Swapping residues in an antibody against a DUF4160 domain-containing protein

The target is a DUF4160 domain-containing protein from Bifidobacterium, and the binder is an antibody Fv, a heavy-chain and a light-chain variable domain. Nothing here was measured: the structures and the outcomes are all computational predictions. Residues are numbered in order along each chain shown.

Target: MPGLYRIGGFLIYFWVNESNEPIHVHVARGKQSPAAAKFWILQNGDVRMEKASPDMSAKEIRGITDFLRSVAPDIVMTWQEVFGYVRFYD

Starting antibody: VH: EVQLEESGPELVKPGASVKISCKASGYDFTEYFLNWLRQKPGQGLEWIGWVLVSYPKQNEKFKDKATLTADTSSSIVYMHLSSLTSDDNAVYFCTRRISPATEDYWGEGTLLTVSS VL: DILMTQTPLSLPVSLGDQASISCRSSQSLLGYNGKDLLEWYLQKPGQSPTLLIYKASNRASGVPDRFSGSGSGTDFTLKISRVEAEDLGVYYCFQSNEIPFTFGAGTKLEVK

Computed backbone of the complex, before any changes:
Amino acid sequence: MPGLYRIGGFLIYFWVNESNEPIHVHVARGKQSPAAAKFWILQNGDVRMEKASPDMSAKEIRGITDFLRSVAPDIVMTWQEVFGYVRFYD
Amino acid sequence: EVQLEESGPELVKPGASVKISCKASGYDFTEYFLNWLRQKPGQGLEWIGWVLVSYPKQNEKFKDKATLTADTSSSIVYMHLSSLTSDDNAVYFCTRRISPATEDYWGEGTLLTVSS
Amino acid sequence: DILMTQTPLSLPVSLGDQASISCRSSQSLLGYNGKDLLEWYLQKPGQSPTLLIYKASNRASGVPDRFSGSGSGTDFTLKISRVEAEDLGVYYCFQSNEIPFTFGAGTKLEVK
Repeated sequence: MPGLYRIGGFLIYFWVNESNEPIHVHVARGKQSPAAAKFWILQNGDVRMEKASPDMSAKEIRGITDFLRSVAPDIVMTWQEVFGYVRFYD
Repeated sequence: EVQLEESGPELVKPGASVKISCKASGYDFTEYFLNWLRQKPGQGLEWIGWVLVSYPKQNEKFKDKATLTADTSSSIVYMHLSSLTSDDNAVYFCTRRISPATEDYWGEGTLLTVSS
Repeated sequence: DILMTQTPLSLPVSLGDQASISCRSSQSLLGYNGKDLLEWYLQKPGQSPTLLIYKASNRASGVPDRFSGSGSGTDFTLKISRVEAEDLGVYYCFQSNEIPFTFGAGTKLEVK
């Protein structure tokens, strides 16, 4: 299954079988991975990395973070489409 | 119990502005989209936009007509309508999430009448 | 914008009849998890709309099992197996796959 986004060799996605989790995305190089980074989407439009991936450089983390901020409203909408509500980490 | 309480009917003159409100209670206001819809007399439903916390999204058709804001501390969503004409005559509904899991909640509607 | 085309626009019935309403979208409504983001609403005279069906085929809470939704992609159908007086009103299909969200023009279910 394609994810939400493919950018810079990374797949950005979330699992559709989650419930009661605050809104978040996983970021992995190429394909879904247990080693994927995890980012919370915050109430104010910001994002916060919860879990780093050994496959991402600091520069890549900054680039992904900037991209996630720019598309956060679309991620929120897609999450709501799947789960019916959105709970934020913060 | 979930309730959406809209502000009362409005009678305004052409060219004026109006601000209508939808007060939410009975649930966590920050977790669910609140939508505004329009229904002109004898016509169907039209989506204006939604608000979730600081994440508004709006139908581009209404970018110069409607401004959507929210006050999370009071659990109220506002819609400001500007430069009113008779084309804006309608009932305006607020509703919690149009794409719900199992159920939806609607305000009773706010009738806007723009008199010439 | 996704155009939602409902047919028929008016559907006169006798009580107890089966009713069938079609909704066709100008593009696929398949969402992120492979579910069609298509809903059906009923608006009774003088009332706010109420949800009947979500994700094309799931009945909302409290909706009788005489209502069923089917279809996928771009072609969707709402069926009422035995129309009752309380079912009269205007039915709308609605998509939330792409902003702006859009409704069909409505189908008025009325007694012959």

The modelled site on the target combines a helical stretch, running roughly from S70 to F83, with the strand residues I41, L42, G45 and D46, the tail from G84 to F88, and a few residues near the start of the chain, among them G3, L4, F14 and V16. In the starting model, heavy-chain Y55 in CDR-H2 is the busiest residue: its ring lies against Q43, G45, A72, P73, V76 and F88, and its side chain hydrogen-bonds to the backbone of L42 and G45. Light-chain Y32 in CDR-L1 reaches the target's G3, L4, F14, V16, T78 and V82. Each design below is compared with the current lead, which at first is the starting antibody.

The first design makes two swaps, heavy-chain V53L in CDR-H2 and light-chain Y32T in CDR-L1, and is predicted to bind much more weakly than the current lead. V53 sits against the target's Q43, while light-chain Y32 has the wide set of contacts described above. The model settles on no reliable placement for either new residue. T is far smaller than Y and has no ring, which may cost contact, but the two swaps cannot be separated. The starting antibody stays the lead.

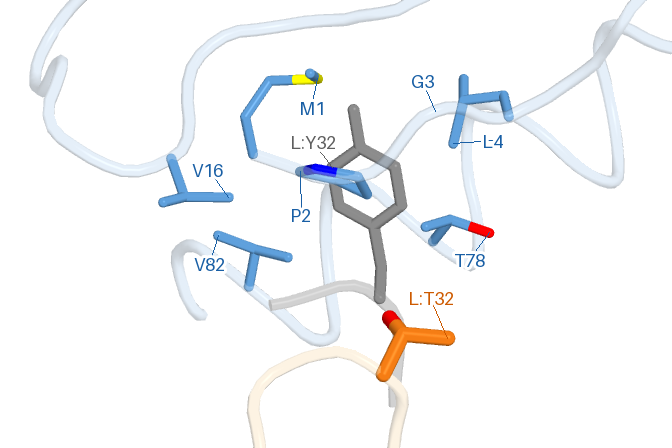
Light-chain Y32T near the target's M1, P2, G3, L4, V16, T78 and V82, with the old side chain in gray, the new one in orange and the target's residues in blue. Throughout, dashed lines are the polar contacts of just the one model drawn; a bond that most other predictions lack is treated as absent in the text.

Next come heavy-chain F33P in CDR-H1 and heavy-chain Y55W in CDR-H2, a pair that falls far behind in the prediction. F33 lies against V76, M77 and Q80 of the target, and Y55 holds its central spot. Neither replacement is placed with confidence. W is bulkier than Y and may not fit among so many neighbours, though F33P could equally be to blame. The lead is unchanged.

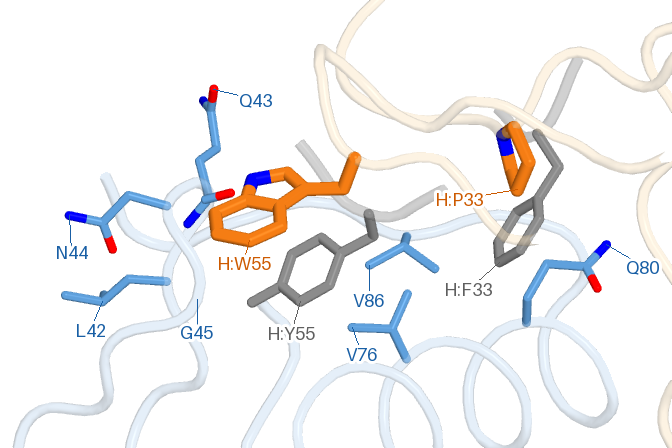
Heavy-chain Y55W and F33P, laid onto the earlier design's pose, near the target's L42, Q43, N44, G45, V76, Q80 and V86.

The following design carries light-chain N33M and L37R, both in CDR-L1, and underperforms the current lead in silico. N33 touches the target's V16, and L37 rests against E81. Neither M33 nor R37 has a dependable position in the model. R could in principle attract the negatively charged E81, so charge alone does not explain the result, and neither do the contacts. The lead stays as it is.

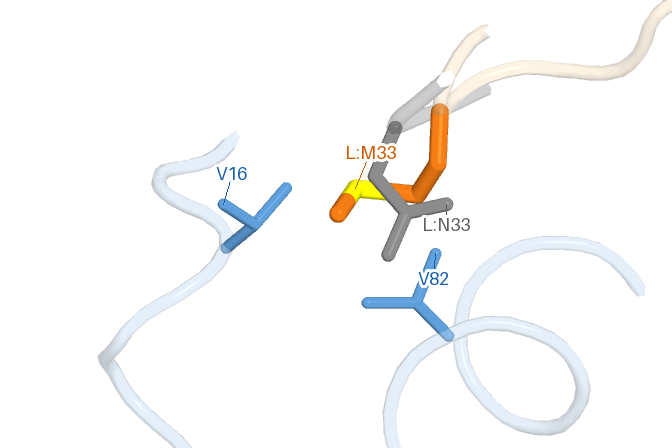
Light-chain N33M near the target's V16 and V82.

A single swap follows, heavy-chain E31F in CDR-H1, and it is predicted to be harmful. E31 shares a backbone-to-backbone hydrogen bond with the target's V86 and lies against V86 and R87. F31 has no trustworthy placement. One likely factor is charge: E is negative and R87 positive, and F cannot offer that attraction. The swap is not kept.

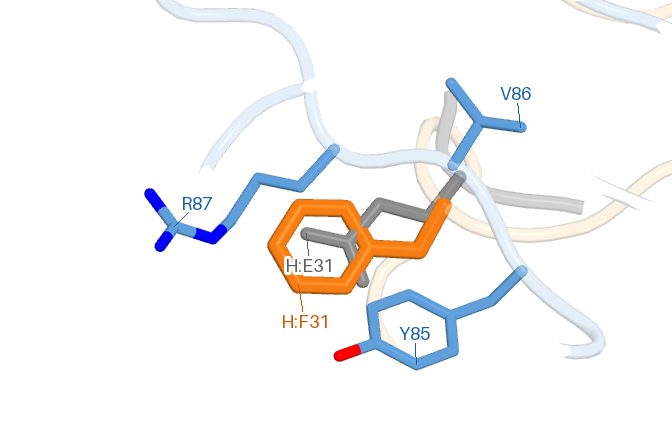
Heavy-chain E31F near the target's Y85, V86 and R87.

Heavy-chain Y55R, tested alone, is predicted to bind far more weakly. Here the loss belongs to position 55 itself. Y55 combines ring contacts with side-chain hydrogen bonds to the backbone of L42 and G45, and the model gives no firm position for R55. A charged side chain probably suits a patch containing A72, P73, V76 and F88 poorly. The lead remains the starting antibody.

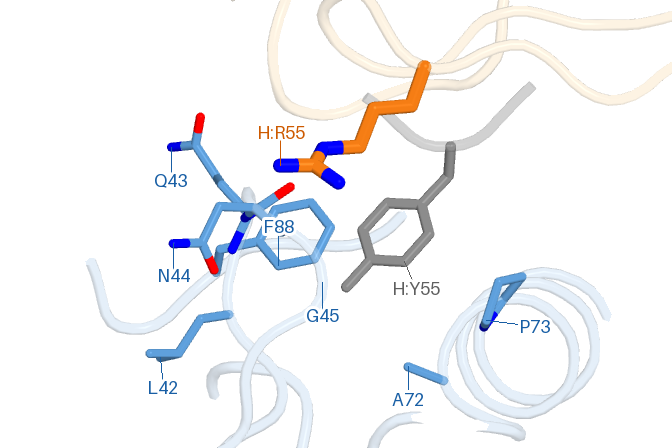
Heavy-chain Y55R, laid onto the earlier design's pose, near the target's L42, Q43, N44, G45, A72, P73 and F88.

With heavy-chain R97L in CDR-H3 and light-chain N33I in CDR-L1, predicted binding is essentially unchanged. R97 only grazes Q80 and G84, and L97 has no lasting contact. Light-chain I33 still touches V16, as N33 did, and the backbone of heavy-chain I98 gains a hydrogen bond to Q80. A nonpolar side chain is plausibly at ease beside V16. With no gain, the pair is not carried forward.

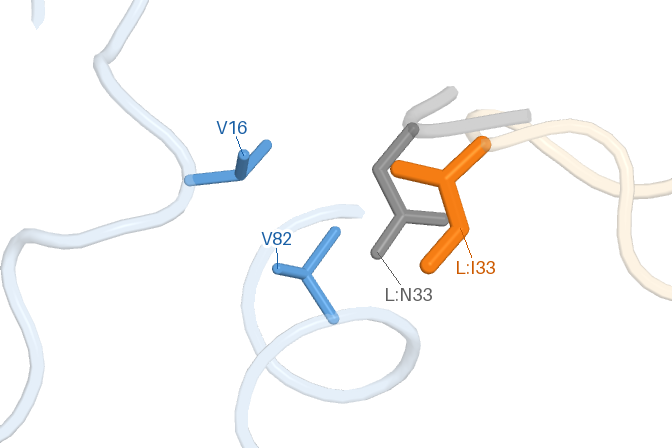
Light-chain N33I near the target's V16 and V82.

Heavy-chain F33S in CDR-H1, on its own, comes out ahead in the prediction and becomes the current lead. F33 had lain against V76, M77 and Q80; S33 instead hydrogen-bonds to Q80 through both its backbone and its side chain. Elsewhere, heavy-chain E31 gains a salt bridge with R87, L52 reaches Q80 and S54 touches N44, while light-chain Y32 loses its contacts with G3 and F14. A small polar residue seems to suit polar Q80 better than a large ring.

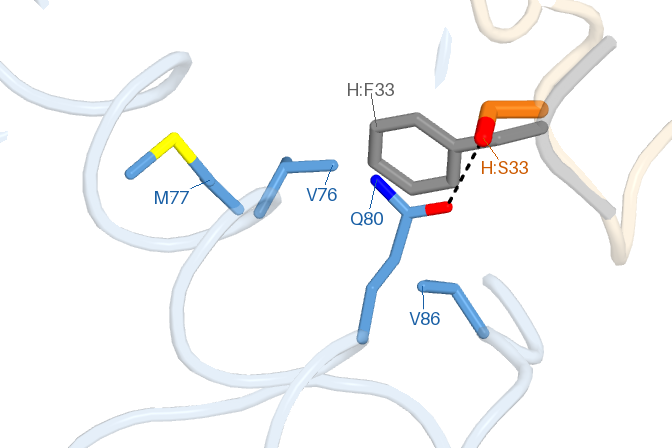
Heavy-chain F33S near the target's V76, M77, Q80 and V86.

On this new lead, heavy-chain L52Y in CDR-H2 is predicted to be strongly harmful. L52 nestles against Q80, V86 and F88, whereas Y52 cannot be placed reliably. The larger, more polar side chain may simply not fit the space that L fills. The lead keeps L52.

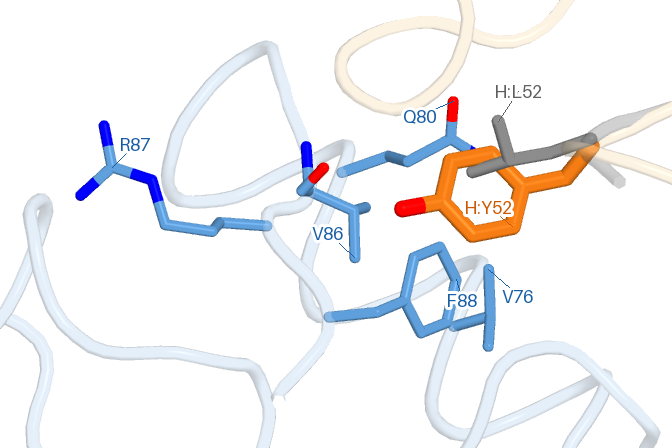
Heavy-chain L52Y, laid onto the earlier design's pose, near the target's V76, Q80, V86, R87 and F88.

Heavy-chain I98A in CDR-H3 and light-chain Y32N in CDR-L1 together are predicted to be harmless, with binding about level. Position 98 has no steady contact before or after. Light-chain Y32, which in this lead touches only P2 and T78, gives way to N32, which hydrogen-bonds to E81 through both backbone and side chain. Those polar contacts may make up for the lost ring. The lead does not change.

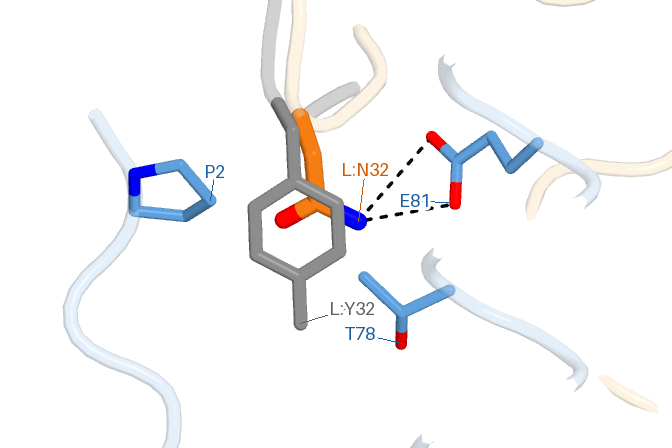
Light-chain Y32N near the target's P2, T78 and E81.

Heavy-chain Y55I in CDR-H2 and S99H in CDR-H3 leave the design far behind the current lead in silico. S99 makes only slight contact with Q80 and E81, while Y55 still holds its ring contacts and hydrogen bonds. The model is unsure where either new side chain goes. I is nonpolar but cannot form the side-chain hydrogen bonds that Y makes, a plausible part of the loss, though S99H may contribute. Both swaps are dropped.

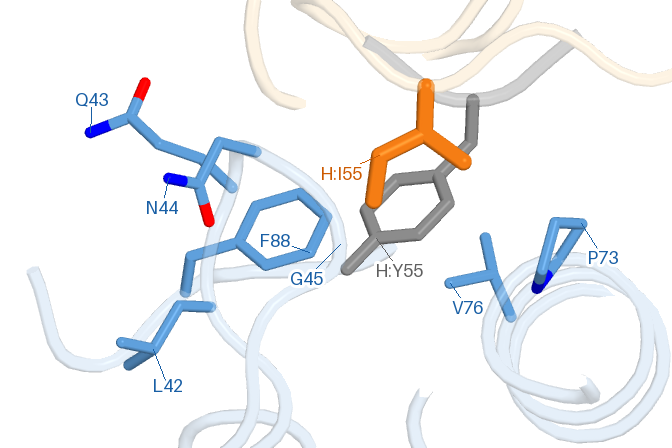
Heavy-chain Y55I near the target's L42, Q43, N44, G45, P73, V76 and F88.

Heavy-chain S54A in CDR-H2 improves predicted binding and is carried forward. S54 hydrogen-bonds through its side chain to the backbone of Q43 and G45 and touches N44; A54 keeps only the N44 contact. Light-chain Y32 meanwhile gains contacts with M1 and G3 and a side-chain hydrogen bond to the backbone of P2. Losing hydrogen bonds would not normally suggest a gain, so the local contacts do not explain this one.

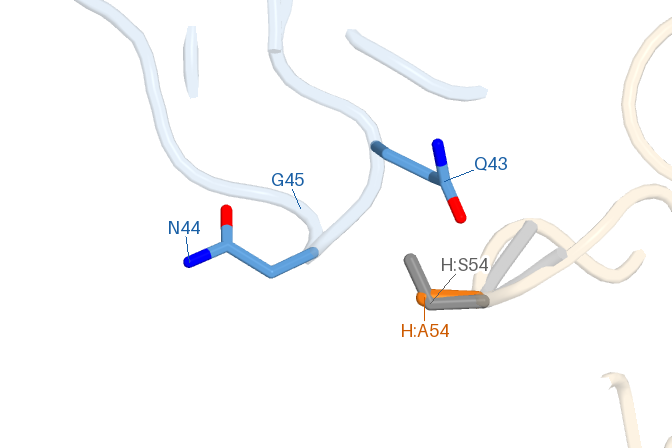
Heavy-chain S54A near the target's Q43, N44 and G45.

Heavy-chain P56K and K57R, neighbours in CDR-H2, outperform the current lead by a wide margin in silico, and together they form the new lead. K56, like P56, makes only light contact with P73. R57 keeps K57's salt bridge with D74 and its contact with P73. Light-chain Y32 loses M1 and the bond to P2, and heavy-chain E31 loses Y85. Extra positive charge close to negative D74 is a reasonable explanation, but the pair does not show which swap matters more.

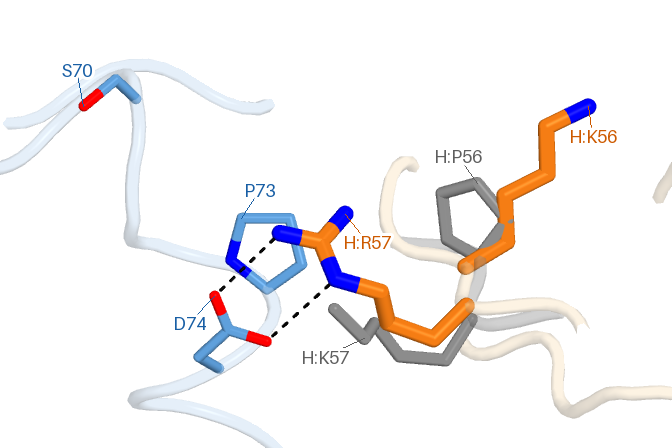
Heavy-chain K57R and P56K near the target's S70, P73 and D74.

Light-chain S96T in CDR-L3 leaves predicted binding unchanged. S96 hydrogen-bonds to E81, and so does T96. Both side chains carry a hydroxyl, which probably accounts for the even result. S96 stays.

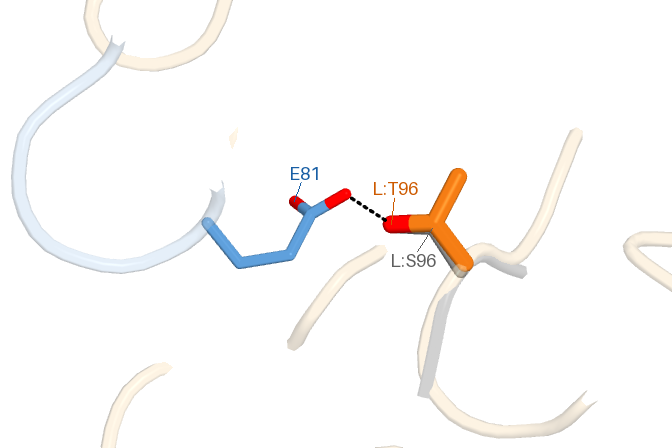
Light-chain S96T near the target's E81.

Heavy-chain I98V and S99N, both in CDR-H3, come out level with the current lead in the prediction. V98 loses I98's contact with G84. S99 bonds through its side chain to the backbone of E81 and shares a backbone-to-backbone bond with G84; N99 keeps the first, loses the second and lies against E81. N is also polar, which may help it stand in for S. Neither swap is kept.

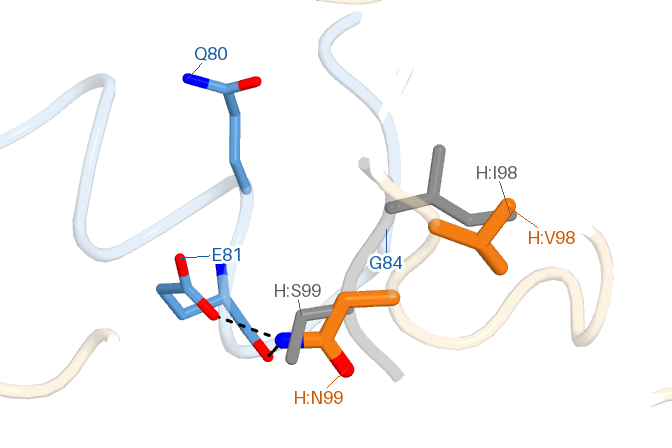
Heavy-chain S99N and I98V near the target's Q80, E81 and G84.

Light-chain I99L in CDR-L3 is predicted to make no real difference. Both I99 and L99 rest against M77, and light-chain Y32 picks up a contact with M1. The two side chains are nonpolar and equal in size, so the similar result is unsurprising. The lead holds.

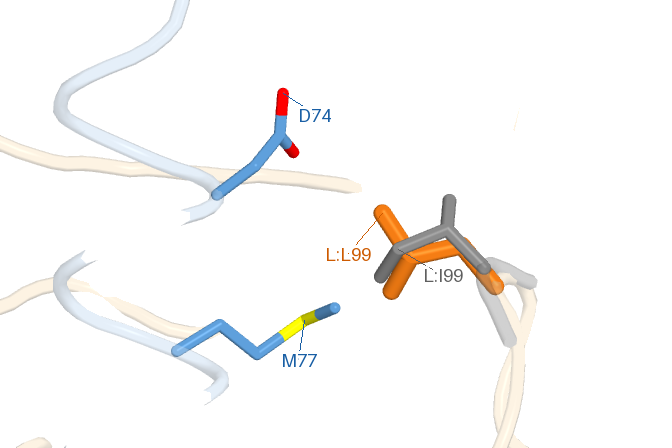
Light-chain I99L near the target's D74 and M77.

Heavy-chain Y32L in CDR-H1 and L52F in CDR-H2 are together predicted to bind more weakly. L32 keeps Y85 and adds Q80; F52 keeps V86 and F88 and adds V76. Yet E31 loses V86, W50 loses V76 and Y55 loses Q43. F is bulkier than L and may crowd its neighbours at 52, but the pair leaves that open. Neither swap is adopted.

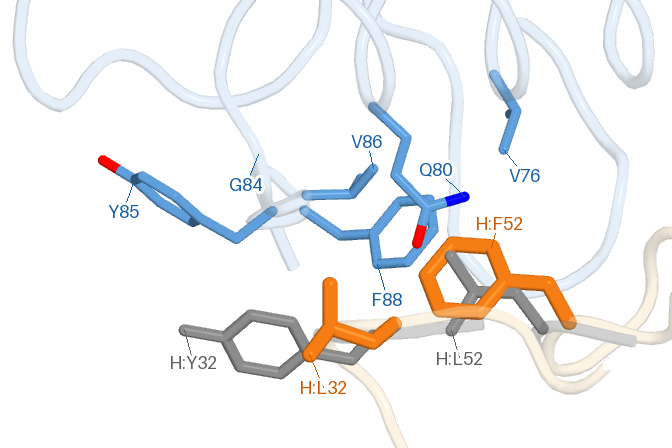
Heavy-chain L52F and Y32L near the target's V76, Q80, G84, Y85, V86 and F88.

The best design overall is therefore the lead carrying heavy-chain F33S, S54A, P56K and K57R, and it is predicted to bind far more tightly than the starting antibody.

Final design: VH: EVQLEESGPELVKPGASVKISCKASGYDFTEYSLNWLRQKPGQGLEWIGWVLVAYKRQNEKFKDKATLTADTSSSIVYMHLSSLTSDDNAVYFCTRRISPATEDYWGEGTLLTVSS VL: DILMTQTPLSLPVSLGDQASISCRSSQSLLGYNGKDLLEWYLQKPGQSPTLLIYKASNRASGVPDRFSGSGSGTDFTLKISRVEAEDLGVYYCFQSNEIPFTFGAGTKLEVK

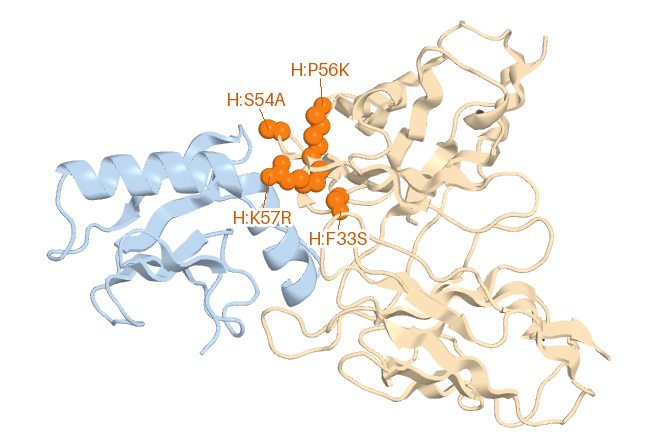
The whole final complex, with the target in pale blue, the binder in pale orange and the side chains that differ from the start as orange spheres.

What does this target want from a binder? The predictions favor keeping Y at heavy-chain 55, where a ring and a hydrogen-bonding group serve the patch from L42 to F88. R fails there alone, and W and I fail in pairs. Heavy-chain 52 favors L beside V86 and F88: Y is strongly disfavored, and F does poorly in a pair. Heavy-chain 33 favors small, polar S facing Q80 over F, and heavy-chain 54 favors small A over S. Negative E suits heavy-chain 31, near R87, better than F does. Positive charge at heavy-chain 56 and 57, near D74, is favored as a pair.

Other positions look more forgiving. Light-chain 96 accepts S or T beside E81, and light-chain 99 accepts I or L against M77. Heavy-chain 98 tolerates A or V in paired tests, and heavy-chain 99 tolerates N, while H appears only in a failing pair. Light-chain 32 is less settled, since T appears in a poor pair and N in a neutral one; light-chain 33 is similar, with M in a poor pair and I in a neutral one. Above all, the predictions advise against disturbing heavy-chain 55, or putting an aromatic ring at heavy-chain 52.